Designing a nanobody against a Xanthomonas phospholipase

The surface this nanobody covers is a stretch of beta strands and neighbouring loops on a Xanthomonas phospholipase, possibly a single domain of the enzyme. Structures and outcomes here are computed rather than measured, and each change in binding reflects how a structure prediction model rates the variant's interface.

The target sequence is: MTLLTSAPAFATGDILTFGADHAPHSFIVYSGGDDDGIGGLVVYWPKIAARSLPAGSTKWDFNREANELRVTFTNPGRNDLPPSFTLEIVGKRGTLTYGKRVLSGTTTWMSGPLKGY

The starting nanobody is: QVQLQESGGGLVQAGGSLRLSCAASGSGVEIAVMGWYRQAPGKQRELVAAIILPDKINYANSVKGRFTISRDNAANTVYLQMNSLKPEDTAVYYCNVLTLDSGGKVSAYWGQGTQVTVSS

Here is the predicted structure of the unmutated complex.
């Protein structure tokens, strides 16, 4: 009997972007290892200078087969960071939710080879 | 618009070193991320290393401790120092720059790719 361990994984080399349709909110998601697990999240939030979020402040759920990603940020009580939010992406569309606000947006997936084999 | 100029690839024996460079030029946009991806024949493209400006660095687990990404603040140039090279590092390496405009729209720019070949 062979024990197999598997975990959901963001594909190495994926770049995912989200841009809100009618607001300047945007995100860049990188796959790849670092000490925090997932590669990176760049956040562009109006009137917030920070481009990255504290280690341990995000939770990630990725379903590669369905092209779905959920990122949840819990603000640890800092006014120099965005409010707590949920970003949900399905295919080429996404939804940013924070407080009572719901913003829709467009996503771009940049994964797989740049050229054929 | 951003223009990228890559250099530094080549053939090297296992255990050797190479340094890749990528200079970004252009105006009118904020550079948010600079980095390197690679793609070997028959494999998916993978992140090698990236800098979220000004100084947050991410590495692929397969290169941690061997590769170092750095940036020349004055020249918008990103470097990848590759030490202790292994045959599995053989790939085309692509510079990548991600920009934000004033409306928060993200654009991606890619270099032409530079071949790195590590012989045993």
């Amino acid at each position: 009997m062979t024990l197999l361990t598997s975990a959901p994984a963001f594909a190495t080399g994926d770049i995912l972007t989200f841009g809100a349709d009618h607001a300047p909110h945007s995100f860049i998601v990188y796959s790849g290892g670092d000490d925090d697990g997932i590669g990176g999240l760049v956040v562009y939030w109006p009137k917030i200078a920070a481009r990255s979020l504290p280690a341990g402040s995000t939770k990630w759920d990725f379903n590669r087969e369905a092209n779905e990603l959920r990122v949840t940020f819990t603000n640890p009580g800092r006014n120099d960071l965005p409010p707590s939010f949920t970003l949900e992406i399905v295919g080429k569309r996404g939804t940013l939710t924070y407080g009572k606000r719901v913003l829709s947006g467009t996503t771009t997936w940049m994964s797989g080879p740049l050229k054929g084999y | 618009q951003v223009q990228l100029q890559e250099s530094g690839g080549g053939l090297v024996q296992a255990g050797g070193s190479l340094r890749l460079s990528c200079a970004a030029s252009g105006s009118g946009v904020e550079i948010a991320v600079m980095g390197w991806y690679r793609q070997a024949p028959g494999k998916q493209r993978e992140l090698v290393a990236a800098i979220i400006l000004p100084d947050k660095i991410n590495y692929a687990n397969s290169v941690k401790g061997r590769f170092t990404i750095s940036r020349d603040n004055a020249a918008n140039t990103v470097y990848l120092q590759m030490n202790s090279l292994k045959p599995e590092d053989t790939a085309v390496y692509y510079c990548n720059v991600l920009t934000l405009d004033s409306g928060g729209k993200v654009s991606a720019y890619w270099g032409q790719g530079t071949q790195v070949t590590v012989s045993s």

Numbering runs sequentially along each chain, with no antibody scheme. Substitutions are always in the binder, and each variant is compared with its parent, the best design so far.

What do I52V and Y59I do in CDR2, where I52 rests on target V42 and Y59 only grazes target G33 and D34? Together they are expected to enhance affinity, and both are kept. V52 still meets V42, while I59 forms a backbone-to-backbone hydrogen bond with D34. Smaller side chains may let CDR2 settle closer, though neither substitution can take sole credit.

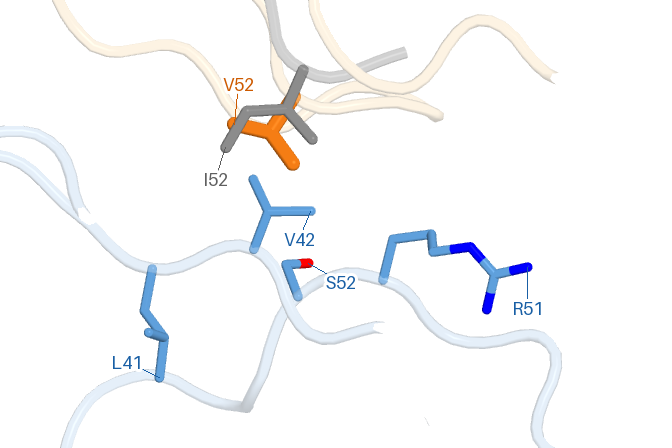
I52V near target V42, R51 and S52, with the old side chain gray, the new one orange and target residues blue. Each close-up shows one of several predicted models, with close polar atoms joined by dashes; the text follows the consensus of the predictions, so the two can differ.

CDR1 residue V33 lies just within reach of target V42, so how does V33R fare? It ranks far lower, and the model cannot place the binder with confidence. A long, charged side chain probably suits this greasy neighbourhood poorly.

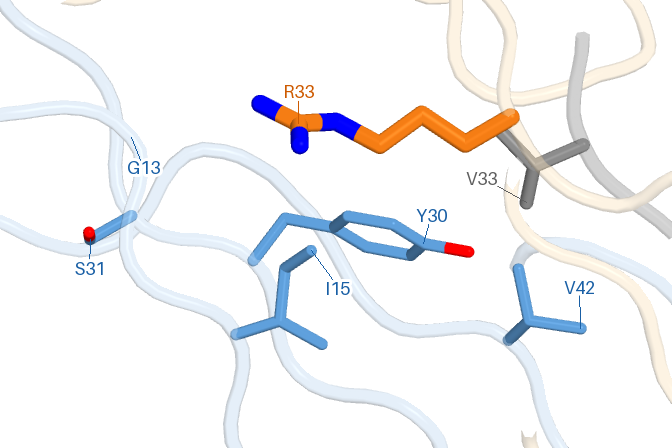
V33R with target I15, Y30 and V42.

In CDR3, V106 lies against target T17 and I28, and A108 against target M110. What follows from V106I with A108V? Predicted binding is stronger, and this variant becomes the parent. I106 additionally reaches target S26 and F27, V108 stays on M110, and binder R45 gains a backbone hydrogen bond with target G112. Modestly larger aliphatic groups plausibly fill the space over the strands better.

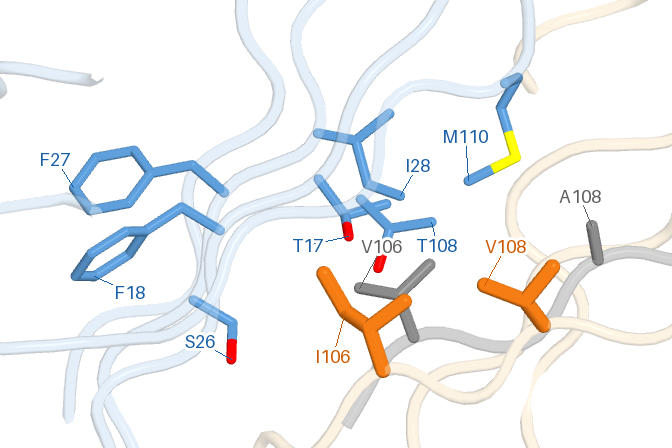
V106I and A108V with target T17, S26, F27, I28 and M110.

What about L98F with D101I, when L98 sits on target T17 and I28, and D101 merely brushes target Y44? The pair is predicted to destabilize the complex greatly. F98 meets target I15 and I28, while I101 finds no lasting partner. The binder shifts, parting its Y37 from target M110 and S111 and breaking the bond between its R45 and target G112. The ring may be too bulky, and the isoleucine adds grease without burying it against the target.

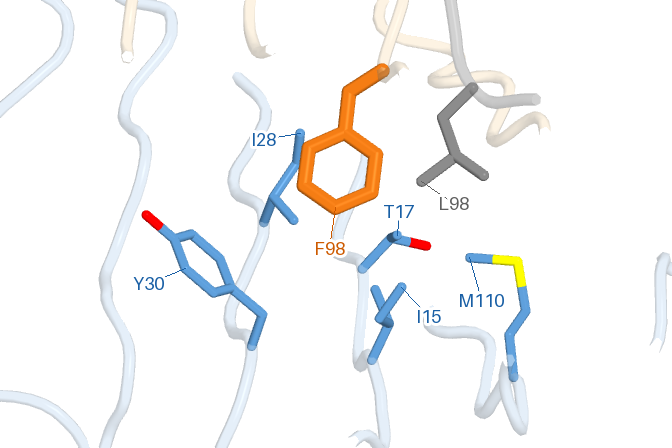
L98F with target I15, T17 and I28.

How does polar L98N compare with the leucine that covers target T17 and I28? It is predicted to bind much more weakly. N98 hardly reaches target I15 and I28, and the binder slides, with the same losses at its Y37 and R45. An amide is probably a poor cover for these hydrophobic side chains.

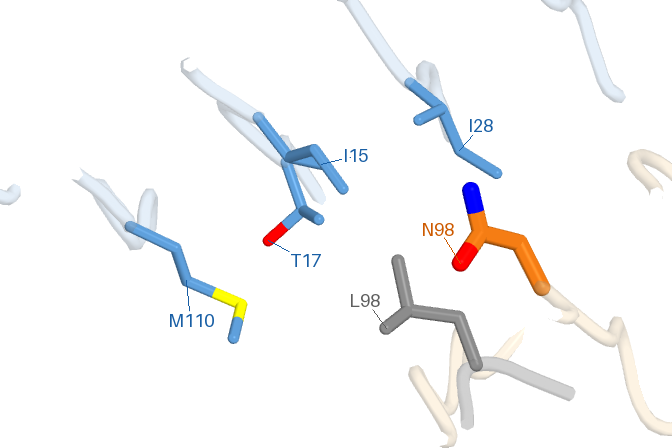
L98N with target I15, T17 and I28.

I57 skims target D35, while I106 spans target T17, S26, F27 and I28. What happens with I57F and I106H? This variant ranks far lower, and no reliable binding arrangement emerges. Histidine may fit the isoleucine's site badly, but the phenylalanine could also be responsible.

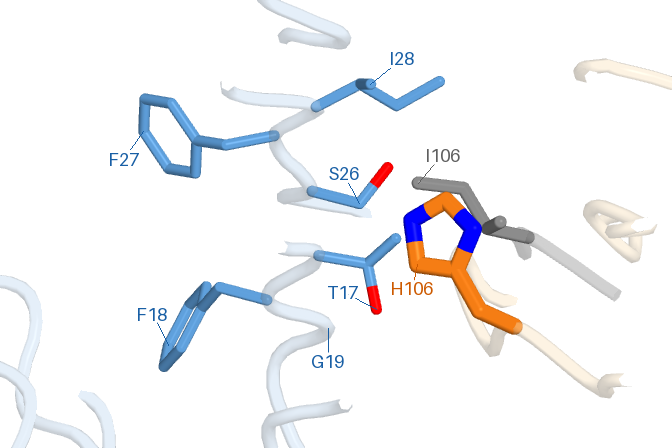
I106H with target T17, S26, F27 and I28.

What does L98F do alone, replacing the leucine on target T17 and I28? It is expected to reduce affinity, though less than it does alongside D101I, which suggests that D101I carries its own cost. F98 again meets target I15 and I28, and the displaced binder loses the same Y37 and R45 contacts. Position 98 seems sensitive to shape as well as hydrophobicity.

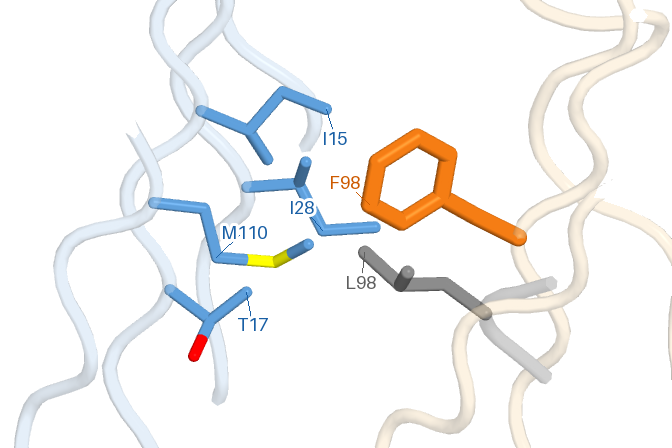
L98F with target I15, I28 and M110.

S102 makes a backbone hydrogen bond to target Y44, and I106 covers target T17 and S26 through I28. Where do S102G and I106Y lead? Predicted binding is much weaker, and the model settles on no convincing complex. Glycine could loosen CDR3 or tyrosine could crowd the strands, and the two effects cannot be separated.

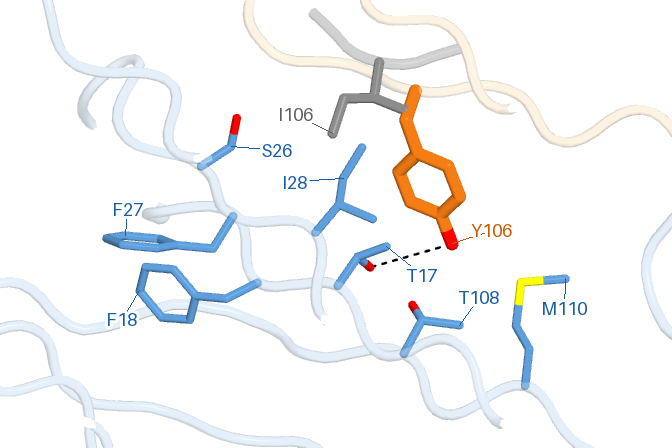
I106Y with target T17, S26, F27 and I28.

The backbone of G104 hydrogen-bonds to target S26, so what is the effect of G104D? It is predicted to destabilize the complex severely. The bond to S26 survives, but the binder moves and its S102 lets go of target Y44. The loop may need a backbone shape that glycine adopts most easily.

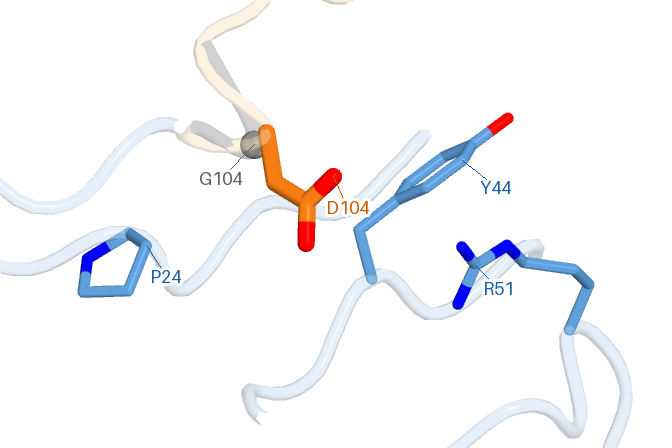
G104D with target P24, Y44 and R51.

Does the answer change when G104V puts an uncharged group on that same link to target S26? No, this variant also ranks far lower. V104 keeps the link and touches target P24, yet the hydrogen bonds from binder S102 to target Y44 and binder R45 to target G112 disappear. Having a side chain here, more than its charge, is the likely problem.

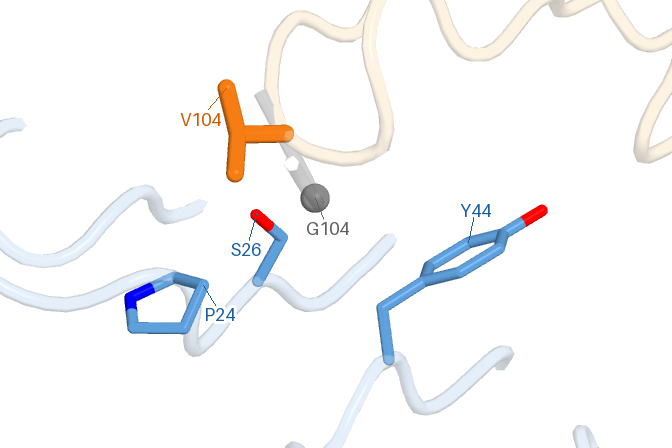
G104V with target P24, S26 and Y44.

In CDR2, N58 makes only glancing contact with target I15 and Y30. What does N58Q bring? The variant is predicted to bind more tightly and becomes the parent. Q58 now lies against Y30, probably because the extra methylene lets it reach the ring while keeping a polar tip.

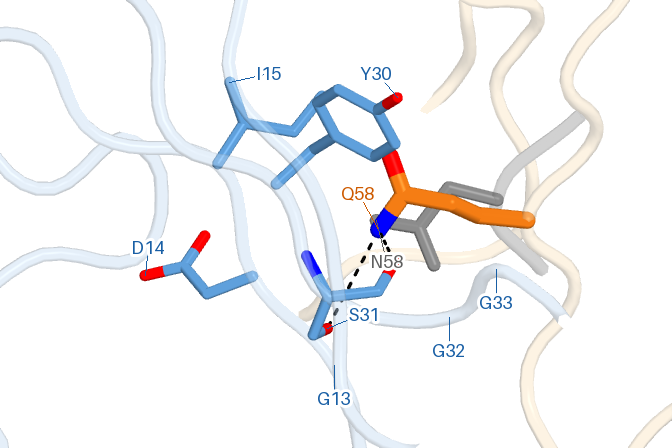
N58Q with target I15, Y30, S31 and G32.

V52 now leans on target Y30, and G103 is at the fringe of target P24 and Y44. How do V52G and G103M fare together? They are predicted to stabilize the complex, and both carry forward. G52 nearly leaves Y30, M103 remains peripheral, and binder I106 loses target F27. However, binder A32, V33 and Y37 gain target V42, Y30 and I15, respectively. Shrinking position 52 may let its neighbours approach, though the methionine could contribute in ways the contacts do not show.

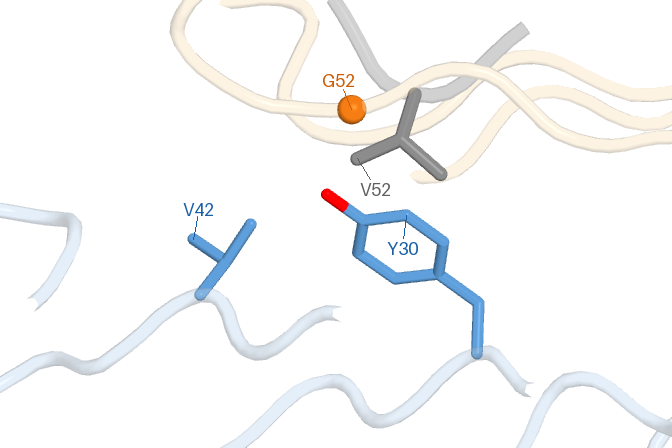
V52G with target Y30 and V42.

With L98 now on target I15 and I28, and L100 on target Y44, what comes of L98M and L100F? The pair is expected to reduce affinity sharply. M98 keeps the leucine's partners, and F100 spreads across target S26, I28, V42, V43, Y44 and A50. Meanwhile binder A32 leaves V42, and binder Y37 loses its hydrogen bonds to target D14 and the I15 backbone. Broader contact in one spot may disturb the fit elsewhere.

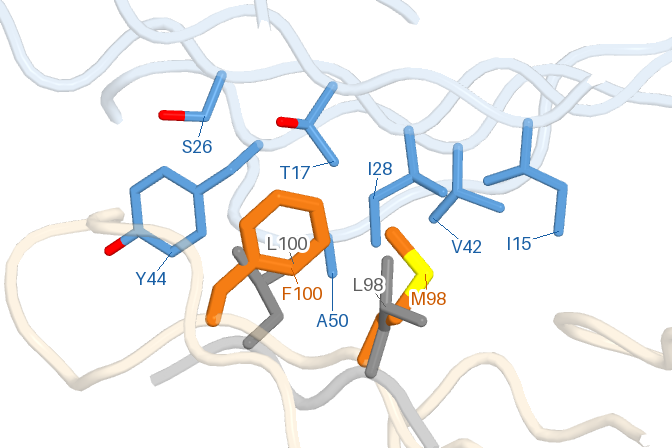
L100F and L98M with target I15, I28, V42 and Y44.

What if M103G, at the edge of target P24 and Y44, accompanies V108R, where the valine touches target M110? Predicted binding is far weaker. G103 stays marginal and R108 still meets M110, but the binder repositions, separating its A32, V33 and Y37 from target V42, I28 and D14. Arginine may be awkward beside that methionine, although removing M103 could matter too.

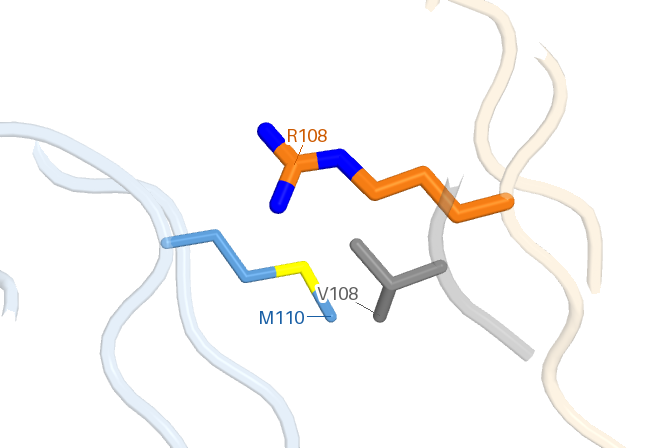
V108R with target M110.

A32 contacts target V42, and I106 contacts target T17, S26 and I28. What is the result of A32T with I106W? The variant is predicted to bind far more weakly. T32 only skirts target I28 and Y44, while W106 adds target F27, Y44 and a hydrogen bond to the F18 backbone. The binder shifts, and its Y37 loses target D14 and I15 and its Q44 loses target P113. Either larger side chain could be levering the framework away.

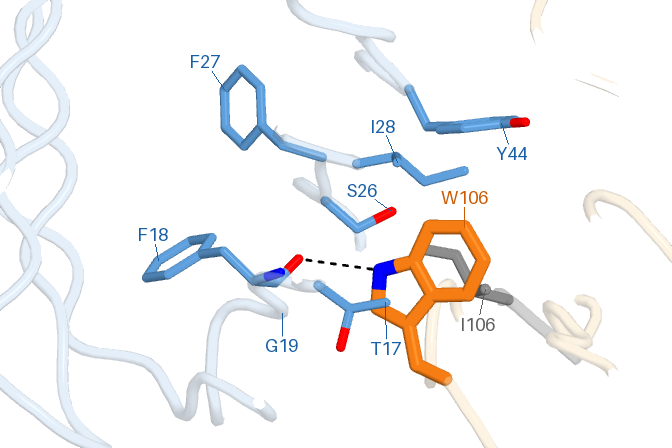
I106W with target T17, F18, S26, I28 and Y44.

How do I59H and I106E behave, given that I59 is scarcely in contact with target G32 and I106 rests on target T17, S26 and I28? They rank far lower, with no dependable placement of the binder. Burying a carboxylate against I28 is probably costly, though the histidine's share is unknown.

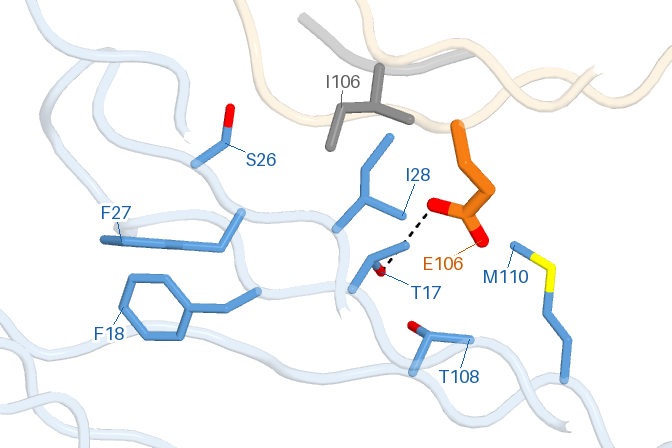
I106E with target T17, S26 and I28.

The best design overall carries I52G, N58Q, Y59I, G103M, V106I and A108V. It ranks far higher than the start, and its predicted interface is confident.

Its sequence is: QVQLQESGGGLVQAGGSLRLSCAASGSGVEIAVMGWYRQAPGKQRELVAAIGLPDKIQIANSVKGRFTISRDNAANTVYLQMNSLKPEDTAVYYCNVLTLDSMGKISVYWGQGTQVTVSS

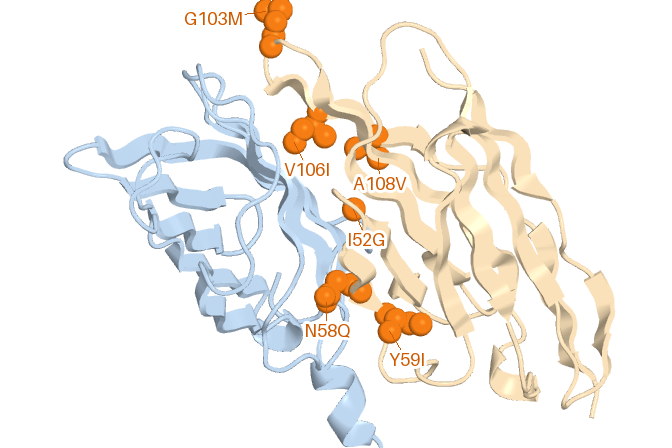
The final complex, with the target pale blue, the binder pale orange and side chains that differ from the start as orange spheres.

For this target, the predictions favor medium-sized aliphatic side chains across the strands: binder L98 on target I15 and I28, L100 on Y44, I106 on T17, S26 and I28, and V108 on M110. They also favor glycine at binder position 104, in a loop whose backbone bonds to target S26 and Y44. Around target Y30 and V42, the preferred binder has compact A32 and V33, little or no side chain at 52, and a glutamine at 58 that reaches the ring and bonds to the backbone of target G32 and I38. The framework matters too, with binder Y37 holding target D14 and I15, and binder Q44, R45 and W110 engaging the target loop from M110 to L114.

The predictions argue against arginine at binder position 33, phenylalanine or asparagine at 98, and aspartate or valine at 104. Rings at 100 or 106 and charges at 106 or 108 also look unfavorable, although each appears only alongside another substitution. Added contacts are favored when the binder keeps its seating across the rest of the surface.